A minibinder against a cupin from Minwuia

The binder covered a patch of β-strands and adjoining loops on a cupin from Minwuia, a surface that mixes charged, aromatic and aliphatic side chains.

Target sequence: MDRNAFEAGLARDGFDNAGVREMPPGCHNDAHAHDFEVRALVLEGHITVACADETRECGPGDVLTMAADREHTEDVGADGLKFIVGRKYG

Starting binder, 88 residues long: NSEYEQQIEEIAEDLYRVLRRDLRRYMSEEELRRLVLDIAKALMRSNSDARLRAVVRRYARENPGISERELFRIVSKAARKVMRNWSV

At the start, binder Q7 in helix 1 and M44 in helix 2 met target E22. In helix 4, binder R84 reached target N29, D30 and H32, while N85 and W86 made backbone hydrogen bonds to target R87 and R21, respectively. The binder's tail, S87 and V88, lay against target residues including M23, V38, L64 and E74.

All structures and outcomes here were computed, with each model judged at its interface, and none was measured. Every variant was built on the incumbent, the best design up to that point, and compared with it. Edits always refer to binder residues.

With W86→Y, the modelled interface improved. Tryptophan had rested against target R21 and hydrogen-bonded to it through the backbone, whereas tyrosine kept only the packing. Elsewhere, binder E10 gained a salt bridge to R21, Y4 met target E22 and S46 met target P25, although binder S87 lost its hydrogen bonds to target N29 and E74. Aromatic rings suit the flat end of an arginine, and the smaller ring may have let helix 1 settle closer. This variant became the incumbent.

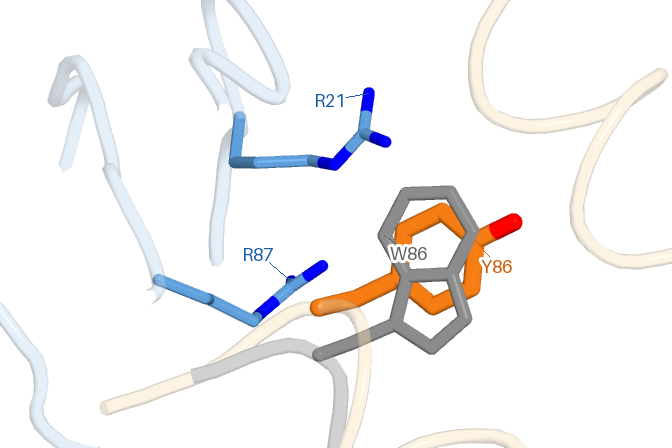
W86→Y beside target R21 and R87, with the old side chain gray, the new one orange and target residues blue. The close-ups each come from a single predicted structure, whose polar contacts are dashed; the description keeps to bonds found in a majority of the models.

Combining R45→F with Y86→W had a strongly negative predicted effect. Binder R45, in a loop, had only grazed target P24, and Y86 had lain against target R21, but now the binder could not be placed reliably. Tryptophan had been workable in the starting design, which casts suspicion on the phenylalanine without isolating it.

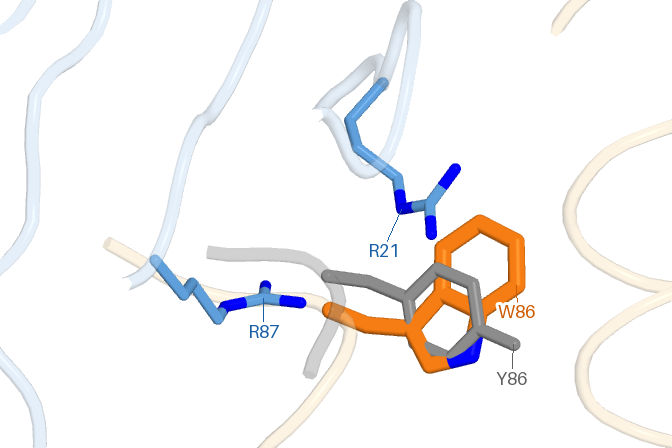
Y86→W with target R21 and R87.

The modelled interface deteriorated sharply with S87→V. Valine kept serine's contact with target M23 and added target E74 and F83, and binder M83 reached target M23 and N29. However, binder V88 lost target F83, and helix 1 lost both the salt bridge from E3 to target K82 and the packing of Y4 on target E22. The branched side chain may have taken room needed by its neighbour and shifted the binder.

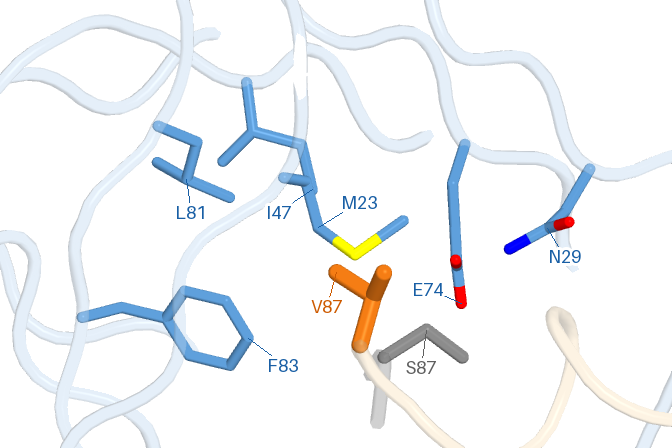
S87→V among target M23, N29, E74 and F83.

For Y86→F together with S87→L, the predicted effect was strongly negative. The old residues had touched target R21 and M23, respectively, and the new pair gave no trustworthy binding arrangement. Crowding at binder position 87 would fit the valine result, though the loss of the tyrosine hydroxyl could also have contributed.

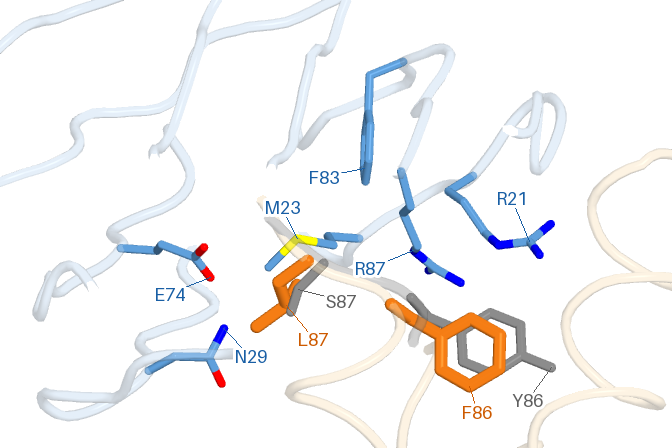
Y86→F and S87→L near target R21, M23, E74 and F83.

Y4→H, in helix 1, improved the modelled interface. Tyrosine had simply leaned on target E22, while histidine kept that contact and added a hydrogen bond. A compact ring that can donate a hydrogen bond is a good partner for glutamate, and this apparently outweighed the loss of the contact between binder S46 and target P25. H4 was carried forward.

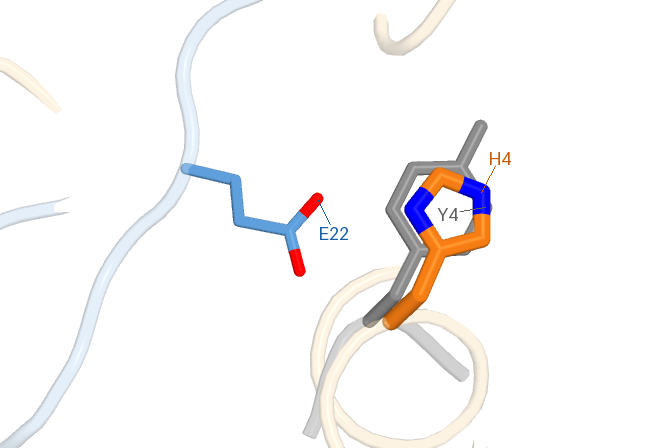
Y4→H next to target E22.

When H4→L was paired with L43→I, the modelled interface deteriorated. Leucine still touched target E22 but could not hydrogen-bond to it, and binder E3 now sat near that same negative charge. Binder position 43 only skimmed target P24 with either side chain, while M44 gained contact with it. The missing hydrogen bond is the likeliest cause, although the edits were not separated.

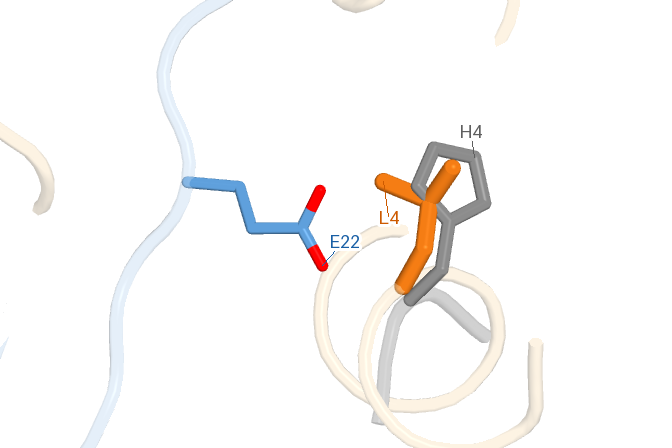
H4→L next to target E22.

The predicted effect of R84→K with N85→Y was positive. Binder R84 by then only brushed target F36 and R87, and lysine was similarly peripheral, near target H34 and F36. Tyrosine at position 85 preserved asparagine's backbone hydrogen bond to target R87 and also packed against target F36 and R87. A broad ring suits both an aromatic neighbour and an arginine, making it a plausible source of the gain. Both edits entered the incumbent.

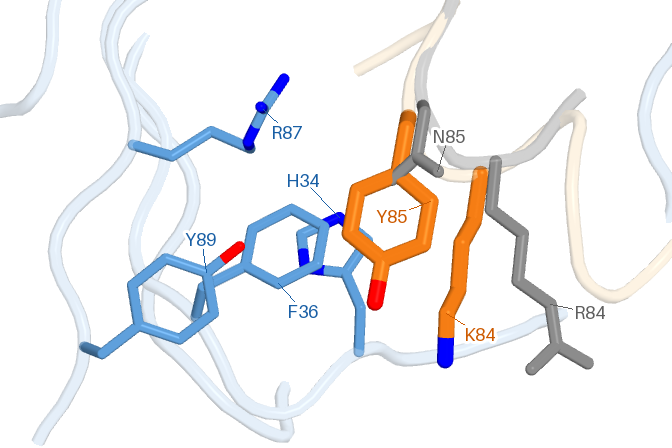
R84→K and N85→Y near target H34, F36, R87 and Y89.

E3→Y and Y85→F together made the modelled interface deteriorate. Phenylalanine reproduced tyrosine's contacts with target F36 and R87. At binder position 3, however, a salt bridge to target K82 gave way to packing on target V20, and binder H4 stopped packing on target E22. The contacts point toward the lost charge pair, but a role for the hydroxyl of Y85 cannot be excluded.

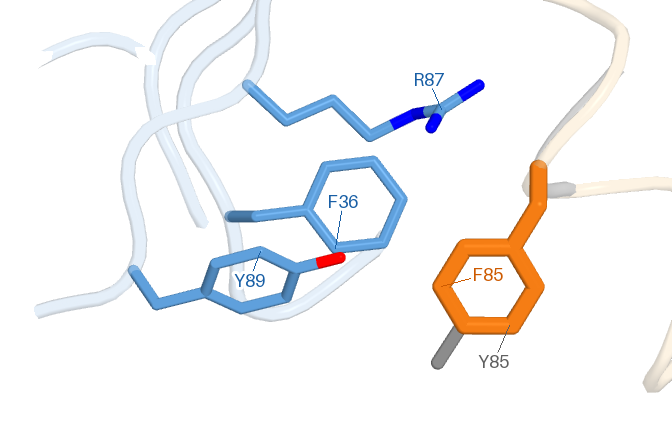
Y85→F with target F36, R87 and Y89.

Y86→D had a large negative predicted effect. The ring that had rested on target R21 was gone, and no dependable model of the complex emerged. Aspartate might seem a natural partner for arginine, but this position appeared to need a broad packing surface, which a short carboxylate cannot supply.

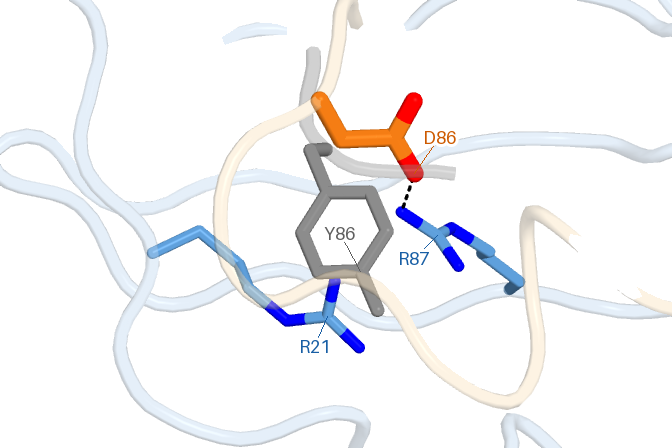
Y86→D with target R21 and R87.

After L35→F, the modelled interface was essentially unchanged. Neither side chain at this helix 2 position made lasting contact with the target, so the larger ring had no evident way to help. The incumbent kept its leucine.

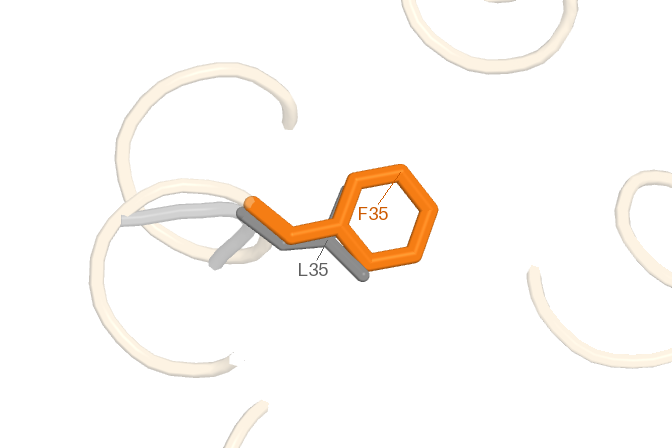
L35→F, with no target residue close enough to be drawn.

The predicted effect of R45→A was about neutral. Alanine, like arginine, sat at the very edge of target P24, suggesting that the long charged side chain contributed little to the interface. The edit was not kept.

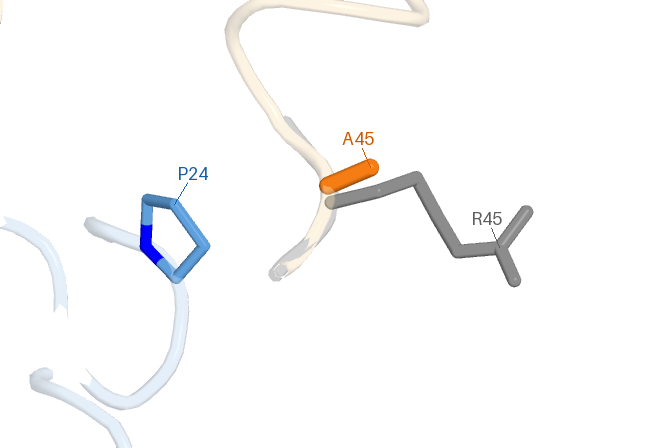
R45→A near target P24.

With E62→R and Y85→N, the predicted effect was negative. Binder position 62, in helix 3, had no persistent target contact before or after. Asparagine at position 85 retained the backbone hydrogen bond to target R87 but gave up the packing on target F36 and R87. Because binder K84 was still present, this supports the tyrosine as the useful half of the earlier pair, provided that the edit at position 62 had no indirect effect.

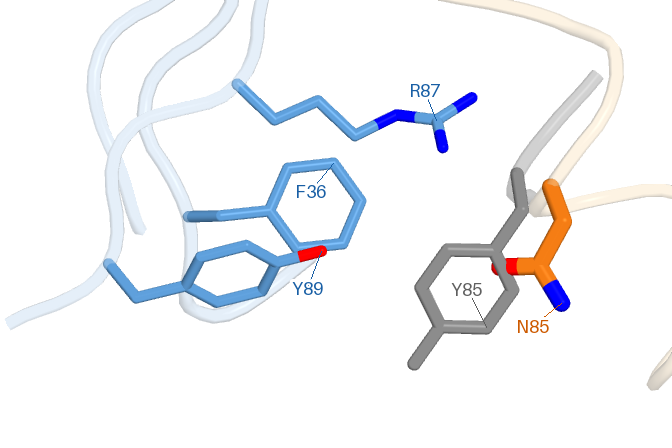
Y85→N with target F36, R87 and Y89.

M44→Y caused the modelled interface to deteriorate. Methionine had packed against target E22, whereas tyrosine hydrogen-bonded to that residue's backbone and lay on target P24. Binder E3 also came against target E22, and binder S46 reached target H28. These added contacts do not explain the decline, though a rigid ring may fit here less easily than flexible methionine.

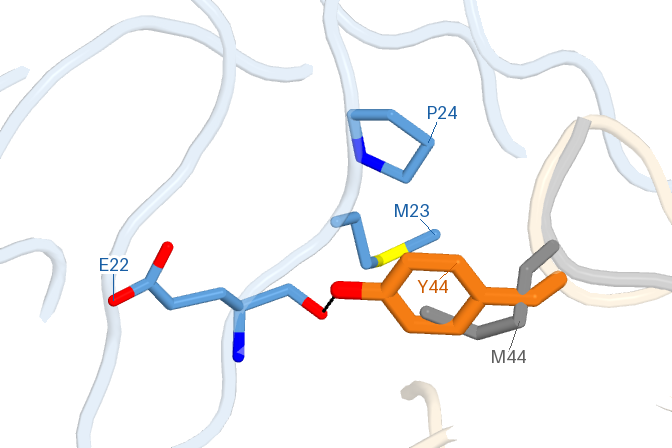
M44→Y near target E22, M23 and P24, with the old binder laid onto the new pose.

The predicted effect of V88→L was strongly negative. Valine, the binder's C-terminal residue, had nestled among target V38, L64, E74 and F83, with backbone hydrogen bonds to target H34, H72 and E74. Leucine kept those bonds and the F83 contact, but exchanged the remaining packing for target I47. The pocket seemed to select for shape, since a similarly hydrophobic side chain just one carbon larger sat differently in it.

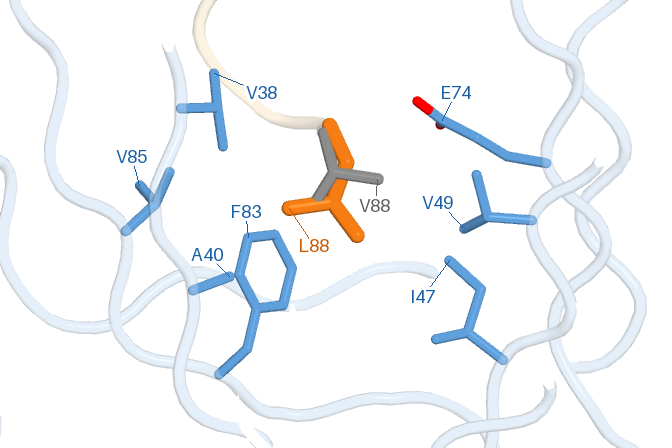
V88→L among target V38, I47, E74 and F83.

R45→N left the modelled interface much as it was, and the incumbent stood. Asparagine touched target P24 as lightly as arginine had. Binder E3 moved near the like charge of target E22, and binder H4 stopped packing on that residue, so those two shifts evidently need not be costly in themselves.

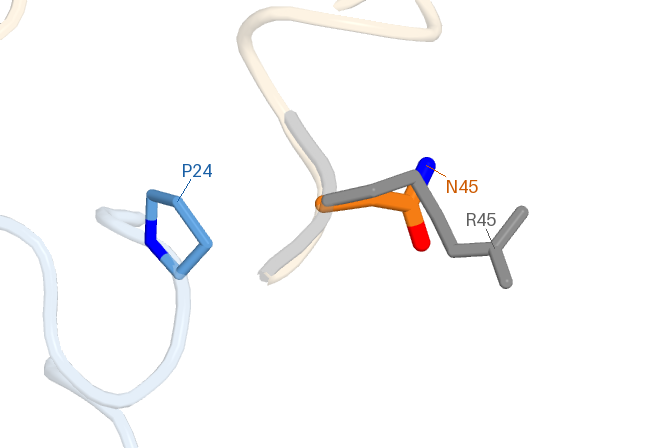
R45→N near target P24.

With Q7→R, the modelled interface deteriorated severely. Glutamine, in helix 1, had lain along target R21 and hydrogen-bonded to the backbone of target E22, and with arginine the binder's position became uncertain. The longer side chain may have been unable to reproduce that geometry, and it would also have brought positive charge close to R21.

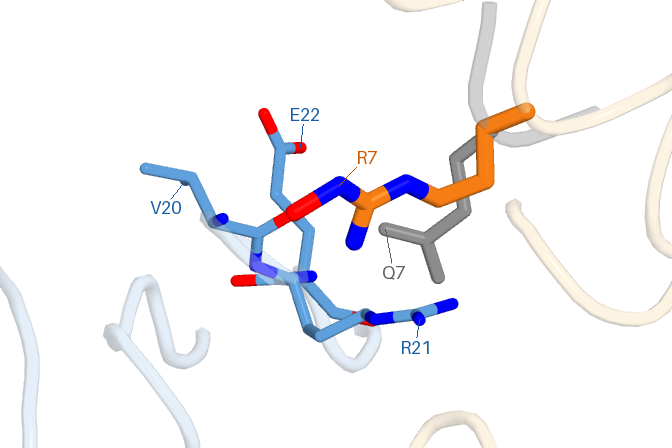
Q7→R with target V20, R21 and E22.

Making E3→Q and M44→A together had a strongly negative predicted effect. Glutamine touched target V20 and E22 in place of the salt bridge to target K82, while alanine lost methionine's hold on E22 and only grazed target P24. Binder H4 lost its hydrogen bond and packing with E22, and binder V88 lost its backbone bond to target E74. A new backbone bond from binder Y85 to target R21 did not compensate. Either edit, or both, could have loosened the arrangement around E22.

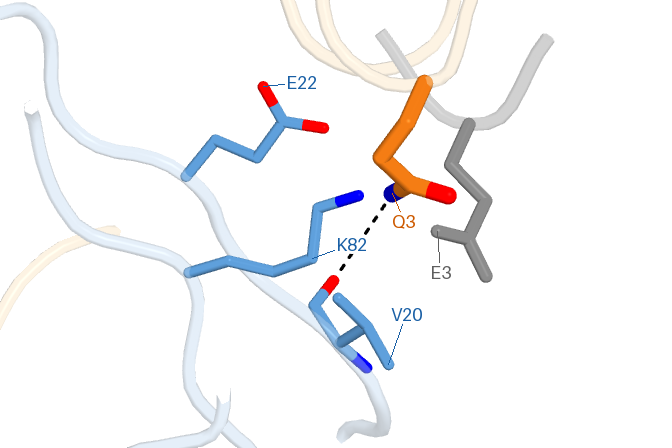
E3→Q with target V20, E22 and K82.

The modelled interface deteriorated greatly with V88→G, and the complex could no longer be predicted with confidence. Glycine has the backbone atoms needed for valine's hydrogen bonds, but no side chain to set against target V38, L64 and F83, and it makes the tail more flexible. Taken with the leucine result, this suggests a pocket that must be filled closely.

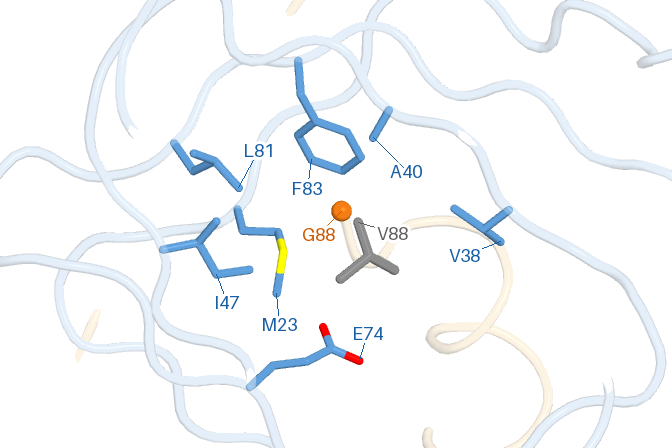
V88→G among target M23, V38, E74 and F83, with the variant laid onto the earlier design's pose.

For Q7→M, the predicted effect was strongly negative, with no convincing placement of the binder. Methionine is uncharged and close to glutamine in size, but lacks the amide for a hydrogen bond to the backbone of target E22. Charge repulsion alone therefore cannot account for both substitutions at this position, and a well-placed amide is the better shared explanation.

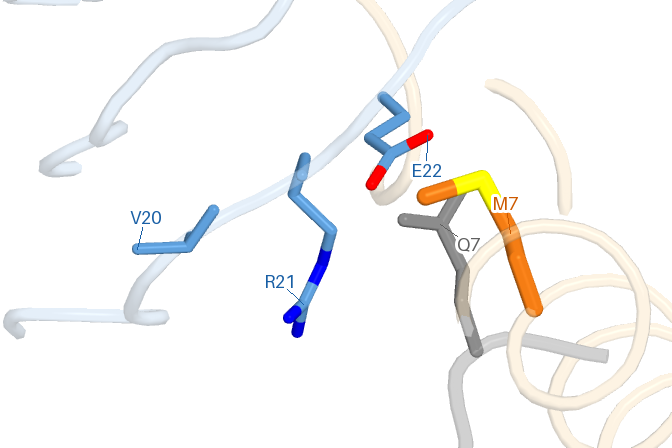
Q7→M with target V20, R21 and E22.

The best design overall carried Y4→H, R84→K, N85→Y and W86→Y. Its modelled interface was greatly improved over the starting design and was predicted with confidence.

Final binder sequence: NSEHEQQIEEIAEDLYRVLRRDLRRYMSEEELRRLVLDIAKALMRSNSDARLRAVVRRYARENPGISERELFRIVSKAARKVMKYYSV

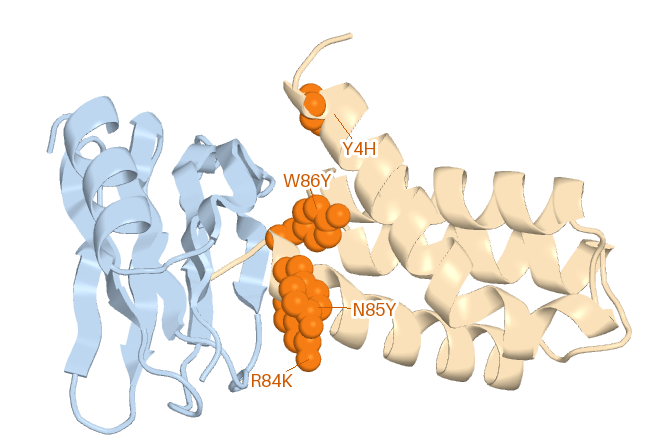
The whole final complex, with the target pale blue, the binder pale orange and side chains that differ from the start as orange spheres.

The predictions favor a binder that holds this target in two places. At the binder's C-terminal end, they favor valine at position 88, filling the pocket of target V38, L64 and F83 while its backbone bonds to target H34, H72 and E74. Before it, they favor a small serine at 87, tyrosine at 86 against target R21, and an aromatic ring, tyrosine in the best design, at 85 against target F36 and R87. Changing the size of the terminal side chain, adding hydrophobic bulk at 87 or putting aspartate at 86 all went with large predicted losses.

Along the target strand carrying R21 and E22, the predictions favor precise polar partners: binder glutamine at position 7 for the E22 backbone and histidine at 4 for E22 itself, with flexible methionine at 44 packed alongside. Binder glutamates at 3 and 10 paired with target K82 and R21, although E3 was never changed alone and E10 was not changed at all. Binder position 35 tolerated phenylalanine, and 45 tolerated alanine or asparagine, though phenylalanine there remained suspect. Above all, the predictions argue against trading well-placed polar groups for hydrophobic bulk, or assuming that added contacts make a better fit.